Nanobody variants against a bacterial DUSAM domain-containing protein

The target is a bacterial DUSAM domain-containing protein: MNEQHDWDKVREWEKRLDQDQVLAPDVTDLIRRVARDVAIPEEEAQRAVGTPIAATMLLREMSRRIREGSRRLMRAISEANRRKEAGDAAGARKILEEVLAAEIVPLYRQHVEAELSYLE

The starting nanobody, numbered sequentially along its chain, is: EVQLVESGGGLVQPGGSLRLSCAASGFDFSLYIMSWVRQAPGKGLEWVAVILFDGDGTDYVDSVKGRFTISRDNAKKSLYLQMNSLRAEDTAVYYCARRSLGRGSRRSGEHVRGQGTLVTVSS

Computed backbone of the complex, before any changes:
């Protein structure tokens, strides 16, 4: 009954002690879907699912992008909130704009854009 | 239709604990940053806690750090707030809130909120 999100599945794969079955069809389909989500070129993902080592390395890179992007987003939201509560709306905007300028993951970009709209 | 339904509020003594729940429906819960906000009597809305869509990132207003824990269960489409060591100052209506999701636009800023659940901390 659990409808697990693709990104949760990738994080679970990073936690596994072994990588048996990393080339199973459901796993290689997951890799291709999540690569798009985290701005990994389709050609790179296609090459990676050709061998167990490359697929494992790509799963780890995708998990890294998800984890590190999430932490960057949370840090930015937290600091922007503190600045806004202190009356520094300009500082809050600058923090979010700096994150947006560097962020490549579409979902994280969408959330930063939404946070910026709250300041207007 | 997007719906957020809060529950778990009540009357509690200082130092006590409560666990708030929020049931979400009508949207893809796992794609949204979720938050708890509160409104004390005669006051404006105050942000309390925020959690990222993957559950890894959380943050809290300073006054509740170490006492409150936000969590989520994406499979159950549910958001939680565990409140420990409650104080009179925590008395408020607590709302579950979904943050807006922008698609390259800066026009939307309004949260979607439930009807709220009242928490009263009184000696």
């Amino acid at each position: 009954m659990n409808e697990q999100h693709d990104w949760d599945k990738v994080r679970e794969w990073e936690k596994r002690l072994d990588q048996d079955q990393v080339l199973a069809p459901d796993v290689t389909d997951l890799i291709r879907r999540v690569a798009r989500d985290v701005a990994i070129p389709e050609e790179e993902a296609q090459r990676a699912v050709g061998t167990p080592i490359a697929a494992t390395m790509l799963l780890r890179e995708m998990s890294r992008r998800i984890r590190e992007g999430s932490r960057r987003l949370m840090r930015a939201i937290s600091e922007a909130n503190r600045r806004k509560e202190a009356g520094d709306a300009a500082g809050a905007r600058k923090i979010l704009e700096e994150v947006l300028a560097a962020e490549i993951v579409p979902l994280y970009r969408q959330h930063v854009e939404a946070e910026l709209s709250y300041l207007e | 239709e997007v719906q957020l339904v809060e529950s778990g509020g009540g009357l509690v003594q200082p130092g006590g604990s409560l666990r708030l729940s929020c049931a979400a429906s009508g949207f893809d819960f796992s794609l949204y940053i979720m938050s708890w906000v509160r409104q004390a009597p005669g006051k404006g809305l105050e942000w309390v806690a925020v959690i990222l869509f993957d559950g890894d990132g959380t943050d809290y207003v300073d006054s509740v750090k170490g006492r409150f824990t936000i969590s989520r269960d994406n499979a159950k489409k549910s958001l939680y707030l565990q409140m420990n060591s409650l104080r009179a100052e925590d008395t408020a209506v607590y709302y579950c809130a979904r943050r807006s999701l922008g698609r390259g636009s800066r026009r939307s800023g309004e949260h979607v909120r439930g009807q709220g659940t009242l928490v009263t901390v009184s000696s």

Every structure and every effect on binding described here comes from computation, with no measurement behind it.

Should the binder's arginine 106 be changed to glycine and serine 108 to proline, recognition of the target is predicted to stay about the same. In CDR3, Arg106 only grazes target Ser117, and Ser108 has no stable contact. Afterwards Pro108 does the grazing and Gly106 is free, so both positions appear peripheral. The starting design remains the parent.

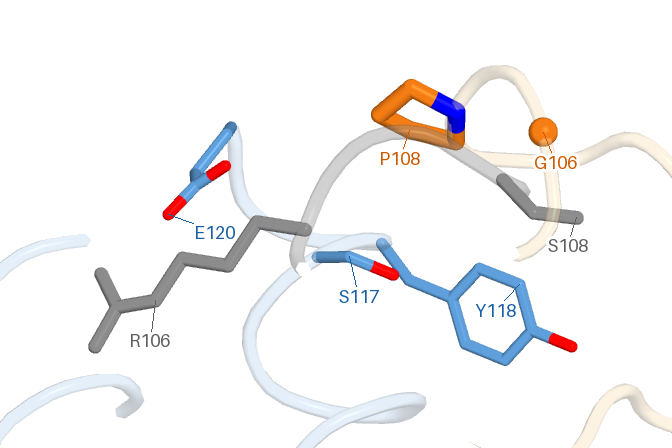
Arginine 106 to glycine and serine 108 to proline, with the old binder overlaid on the new pose, old side chains gray, new ones orange, and target Ser117, Tyr118 and Glu120 blue. Each close-up shows one of several predicted models, with close polar atoms joined by dashes; a bond that most other predictions lack is treated as absent in the text.

Computed against the parent, arginine 99 to serine with arginine 107 to histidine is negative for binding, and the pair is dropped. Binder Arg99 forms a salt bridge from CDR3 to target Glu115, while binder Arg107 holds nothing steadily. The mutant cannot be placed reliably on the target. Serine may be too short to reach the glutamate, though neither replacement is tested alone.

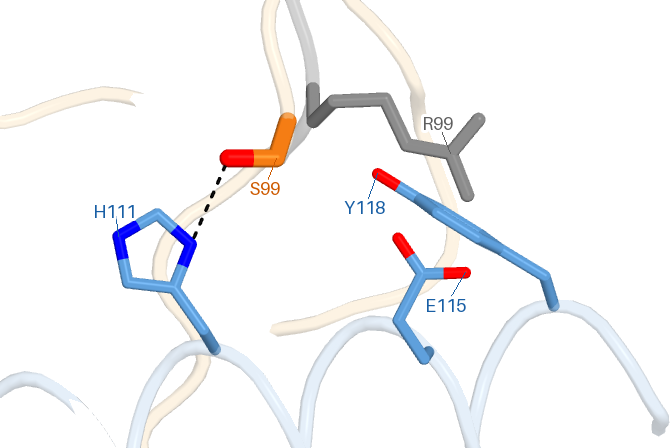
Arginine 99 to serine, with target His111, Glu115 and Tyr118.

I'd call arginine 99 to histidine a predicted winner for binding, and this mutant becomes the parent. The salt bridge to target Glu115 gives way to a hydrogen bond. Binder Ile33 takes over from binder Leu52 against target Leu73, and binder Leu101 reaches target Leu107. The glutamate apparently needs no full opposite charge, and a more compact polar partner may let the nearby hydrophobic surfaces settle better.

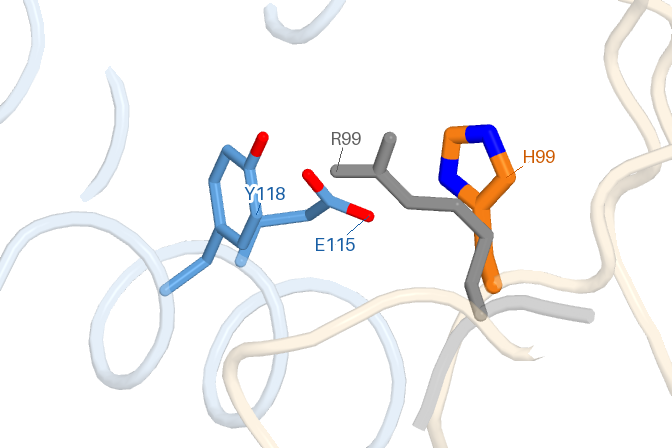
Arginine 99 to histidine, with target Glu115 and Tyr118.

According to the prediction, the serine 30 to threonine mutant binds much as the parent does, and it is set aside. Ser30 in CDR1 rests against target His5, which threonine only brushes. Binder Leu31 also leaves that histidine, and binder Arg103 leaves target Glu113, suggesting that these contacts carry little weight here.

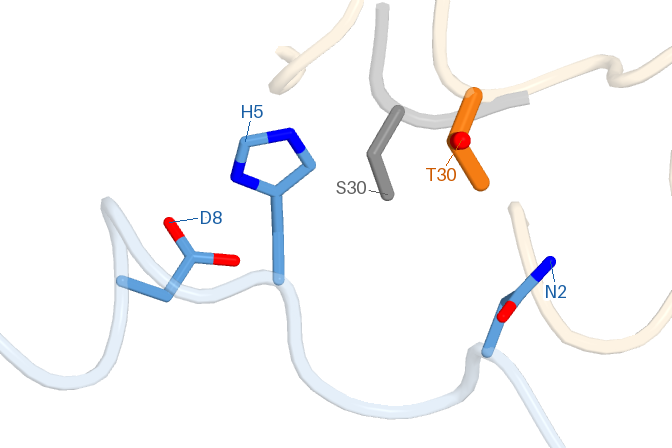
Serine 30 to threonine, with target Asn2, His5 and Asp8.

Assessed with glycine 102 to valine, the binder underperforms the parent in predicted binding, so glycine stays. Gly102 in CDR3 makes a backbone-to-backbone hydrogen bond with target Gln110. Valine loses it and merely skims target Ala114, although the backbone of binder Leu101 picks up a bond to target Gln110. A branched side chain probably restricts a loop shape that glycine adopts easily.

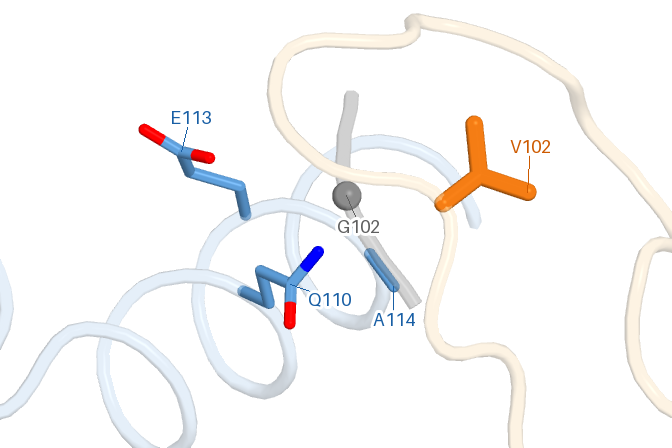
Glycine 102 to valine, with target Gln110, Glu113 and Ala114.

The computed outcome of serine 100 to glycine is a gain in binding, and the replacement is carried forward. Either residue makes only glancing contact with target His111 and Ala114, so the effect seems indirect. Binder Val50 and Leu52 gain packing on target Ile77 and Leu73 respectively, while CDR1 releases target His5 and binder Phe53 leaves target Leu73. A more flexible CDR3 may help CDR2 seat against that hydrophobic helix.

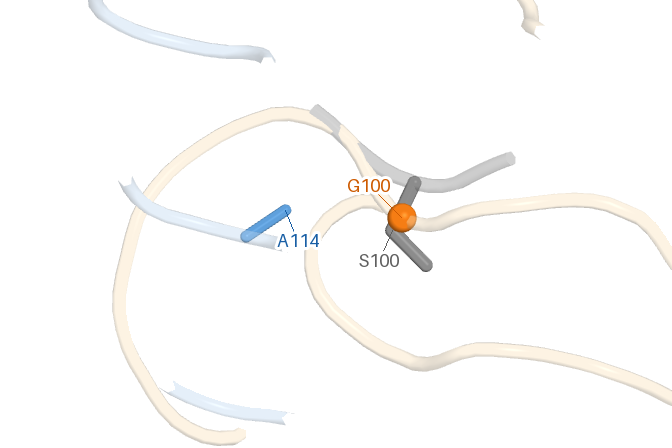
Serine 100 to glycine, with target Ala114.

Should phenylalanine 53 be changed to isoleucine, predicted recognition of the target deteriorates sharply, so the parent stands. The CDR2 ring lies against target Leu107, Tyr108 and His111, whereas isoleucine meets target Trp7 in a shifted pose. Binder Val50 and Leu52 lose target Ile77 and Leu73, and new contacts from binder Leu31 evidently do not compensate. In this parent, the ring seems to anchor the binder's orientation.

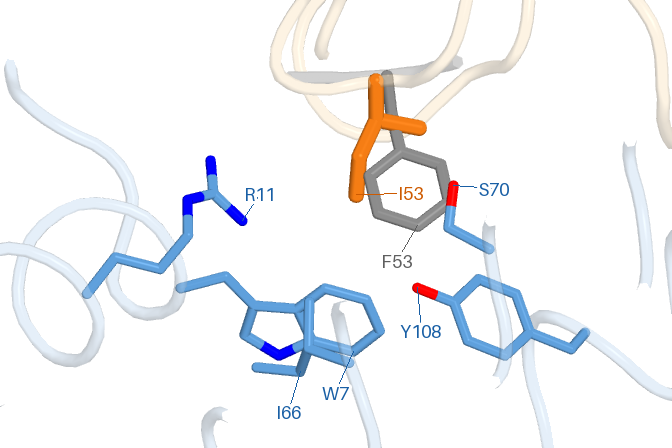
Phenylalanine 53 to isoleucine, with the old binder overlaid on the new pose beside target Trp7, Arg11, Ile66, Ser70 and Tyr108.

Computed against the parent, aspartate 59 to phenylalanine is strongly negative for binding and is discarded. Asp59 in CDR2 sits against target Ser78, hydrogen-bonds to it and forms a salt bridge with target Arg82. No dependable pose emerges for the mutant. A bulky nonpolar ring can supply neither polar interaction, which is the likely cause.

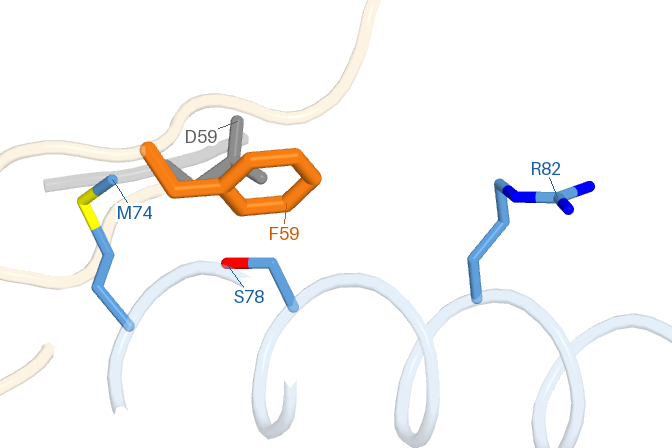
Aspartate 59 to phenylalanine, with target Met74, Ser78 and Arg82.

I'd call aspartate 59 to asparagine with leucine 101 to isoleucine a predicted loser for binding, and neither is kept. Binder Asn59 preserves the hydrogen bond to target Ser78 and touches target Met74, but the neutral amide gives up the salt bridge to target Arg82. Binder Ile101 retains target Gln110 and His111 but loses target Leu107. Either loss could account for the result.

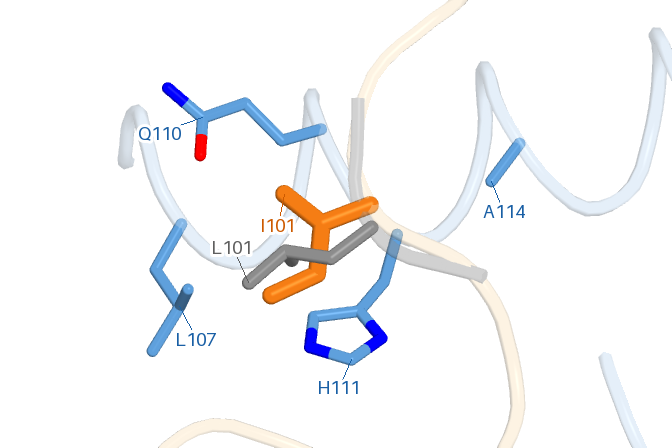
Leucine 101 to isoleucine, with target Leu107, Gln110, His111 and Ala114.

According to the prediction, the aspartate 56 to glycine mutant binds about as well as the parent, which is retained. Asp56 in CDR2 lightly touches target Arg11 and Ser70, and glycine has no lasting contact. Elsewhere, binder Gly100 gains a backbone hydrogen bond to target Tyr118 while other contacts lapse, including binder Trp47 on target Asn81. The aspartate seems dispensable in this pose.

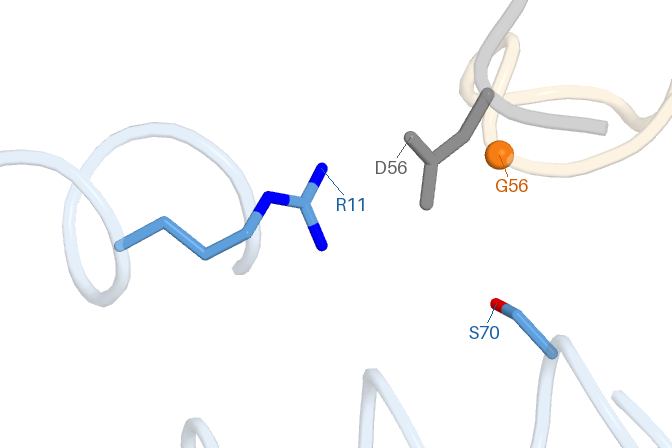
Aspartate 56 to glycine, with target Arg11 and Ser70.

Assessed with phenylalanine 53 to tyrosine and threonine 58 to valine, the binder falls far below the parent in modelled binding, and both are dropped. Binder Tyr53 trades the ring's packing on target Leu107, Tyr108 and His111 for a hydrogen bond to that histidine. The pose shifts, and binder Leu31 loses its backbone bond to the same residue. Binder position 58 only grazes target Met74 either way. A hydroxyl entering a largely nonpolar site is the likelier cause, but it is not isolated.

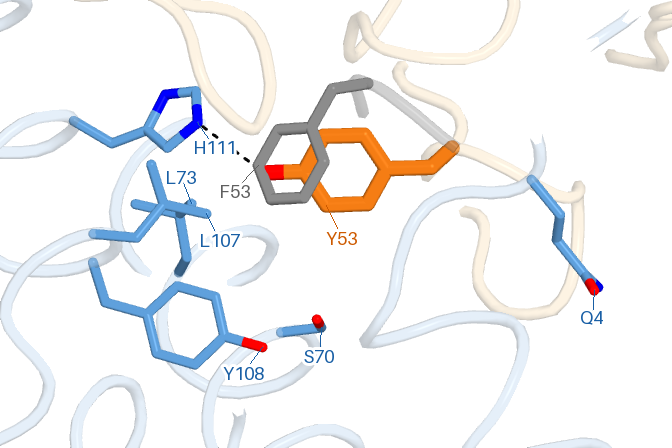
Phenylalanine 53 to tyrosine, with target Ser70, Leu73, Leu107, Tyr108 and His111.

The expected outcome of leucine 52 to tyrosine is no real change in binding, and the parent stays. Leu52 in CDR2 covers target Ser70, Leu73 and Met74, of which tyrosine keeps only the methionine. As the pose moves, binder Val50 loses target Met74 and Ile77, while binder Leu31 gains target His5 and Leu107. The gains and losses appear to cancel.

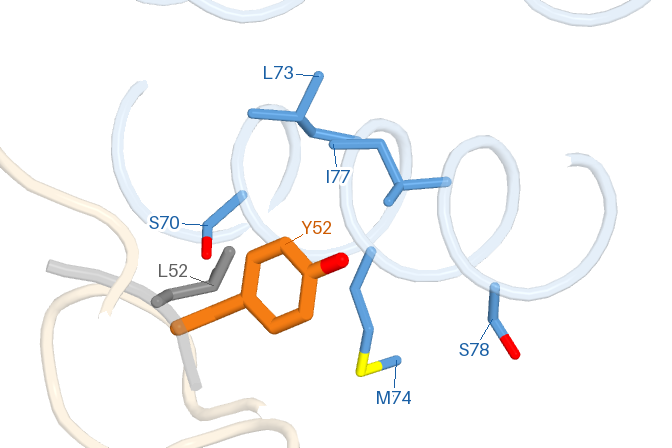
Leucine 52 to tyrosine, with target Ser70, Leu73, Met74, Ile77 and Ser78.

Should leucine 52 be changed to alanine, recognition of the target is predicted to improve, making this mutant the parent. Alanine keeps target Ser70 and Met74 and exchanges target Leu73 for Arg71. In the shifted pose, binder Ser30 hydrogen-bonds to target Asp8 and binder Leu31 meets target His5 and Trp7, while binder Phe53 leaves target Leu107. The small methyl group may let CDR2 settle differently on the helix, bringing CDR1 against the target's N-terminal end.

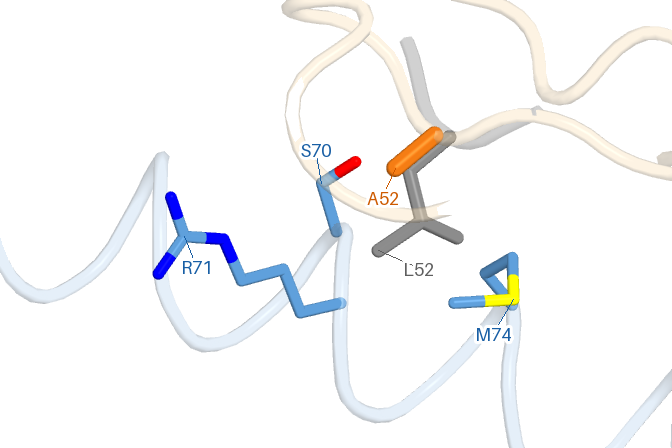
Leucine 52 to alanine, with the old binder overlaid on the new pose beside target Ser70, Arg71 and Met74.

Computed against the parent, the binder's histidine 111 to leucine is flat for binding and is not adopted. This CDR3 histidine hydrogen-bonds to target Glu115 and leans on target Tyr118. Leucine keeps only the packing. The bond may be expendable because binder His99 also serves that glutamate.

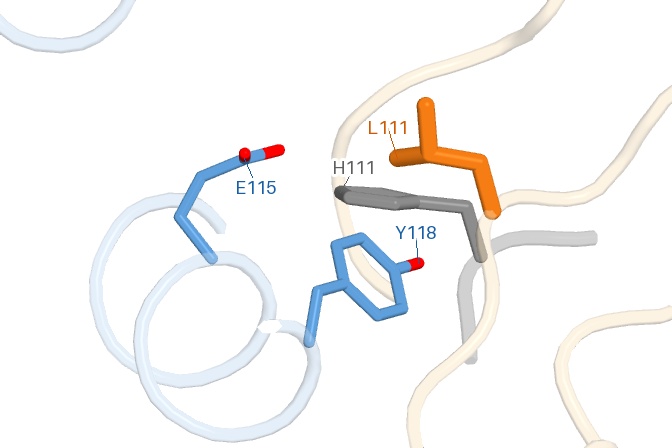
Binder histidine 111 to leucine, with target Glu115 and Tyr118.

I'd call the binder's histidine 111 to tryptophan neutral for predicted binding, so histidine stays. The larger ring also keeps target Tyr118 and loses the bond to target Glu115, while the backbone of binder Tyr60 gains a hydrogen bond to target Arg82. Quite different side chains seem acceptable against this tyrosine, with no reward for extra size.

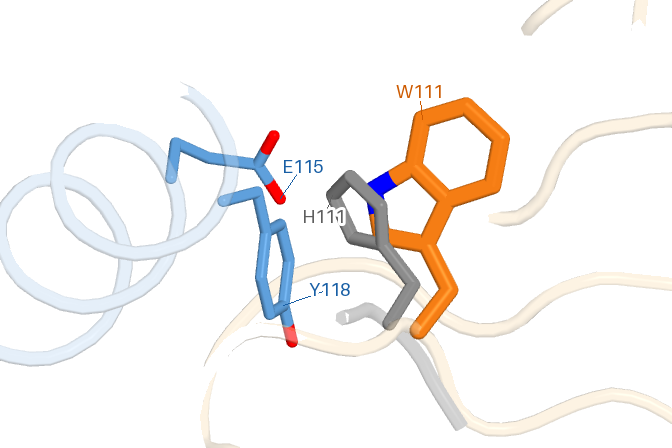
Binder histidine 111 to tryptophan, with target Glu115 and Tyr118.

According to the prediction, the isoleucine 51 to proline mutant binds much like the parent, and it goes no further. Both residues sit in CDR2 at the edge of contact with target Met74. Packing around them is redistributed, with binder Ile33 and Phe53 gaining target His111 as binder Tyr32 loses it. Proline's backbone constraint seems to rearrange contacts without net benefit.

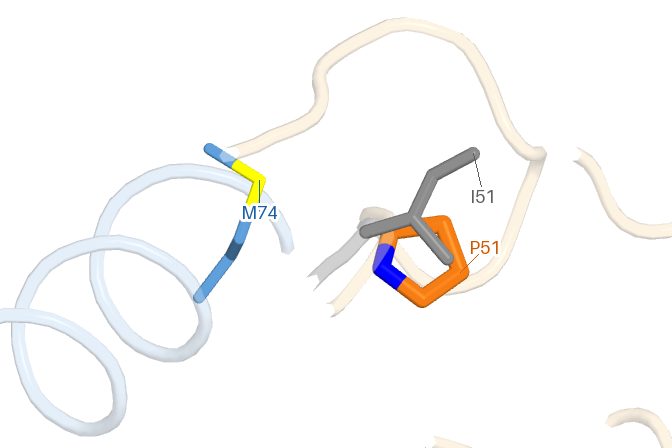
Isoleucine 51 to proline, with target Met74.

Assessed with isoleucine 51 to threonine, the binder performs like the parent in the computation, and isoleucine is retained. Contact with target Met74 remains marginal, and binder Tyr60 gains a backbone hydrogen bond to target Arg82. Tolerance of both proline and a small polar residue suggests that this side chain contributes little to the interface.

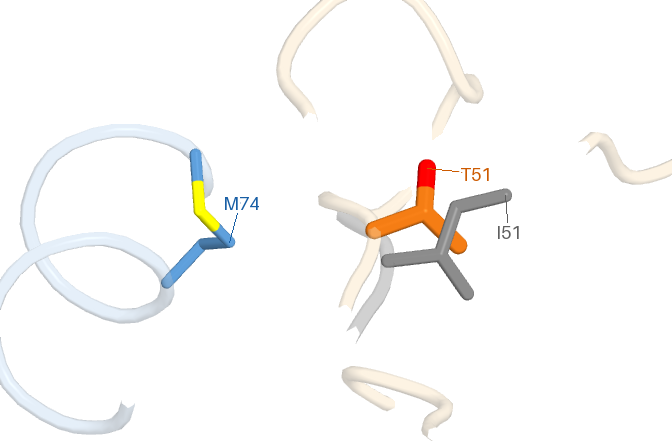
Isoleucine 51 to threonine, with target Met74.

The predicted outcome of phenylalanine 53 to isoleucine with leucine 101 to tyrosine is a gain in binding, and both are kept. Binder Ile53 preserves the packing and backbone hydrogen bond with target Ser70 and exchanges target Tyr108 for Trp7. Binder position 101 moves from target Gln110 to Ala114. Binder Leu31 gains target Leu107, and binder Asp54 switches its salt bridge from target Arg11 to Arg71. Isoleucine 53 fares badly in the earlier parent, so the Ala52 pose may depend less on the ring, or binder Tyr101 may compensate. Neither replacement can be credited alone.

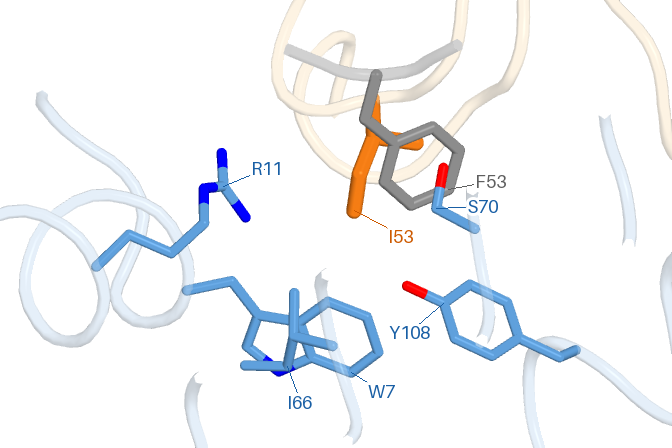
Phenylalanine 53 to isoleucine, with target Trp7, Arg11, Ile66, Ser70 and Tyr108.

This mutant is the best of the series, with a confidently modelled interface and predicted binding far better than the start's. It carries Ala52, Ile53, His99, Gly100 and Tyr101: EVQLVESGGGLVQPGGSLRLSCAASGFDFSLYIMSWVRQAPGKGLEWVAVIAIDGDGTDYVDSVKGRFTISRDNAKKSLYLQMNSLRAEDTAVYYCARHGYGRGSRRSGEHVRGQGTLVTVSS

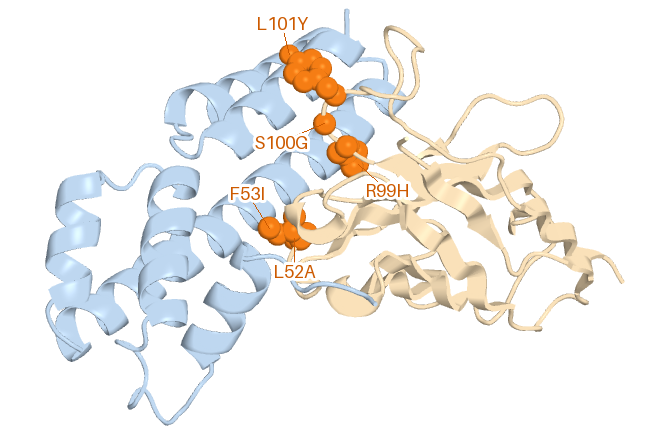
The whole complex, with the target pale blue, the binder pale orange and side chains that differ from the start as orange spheres.

The predictions favor a binder with a nonpolar center and polar anchors around it. Binder Ile33, Val50 and Ala52 cover the target helix around Ser70, Leu73, Met74 and Ile77, and alanine does better at 52 than leucine or tyrosine. Binder Leu31 and Ile53 extend that surface to target Trp7. Position 53 appears to need a hydrophobic side chain matched to the pose: phenylalanine alongside binder Leu52, with isoleucine favored only in the company of binder Ala52 and Tyr101.

At the edges, they favor aspartate at binder position 59, facing target Ser78 and Arg82, and histidine at 99, facing target Glu115. Glycines are preferred at binder positions 100 and 102, where the backbone of the best design hydrogen-bonds to target Tyr118. They disfavor mutants that remove the charge at 59, put valine at 102, or carry serine at 99 or tyrosine at 53, although the last two are seen only in pairs. The replacements tried at binder positions 30, 51, 56, 106, 108 and 111 make little difference to predicted binding.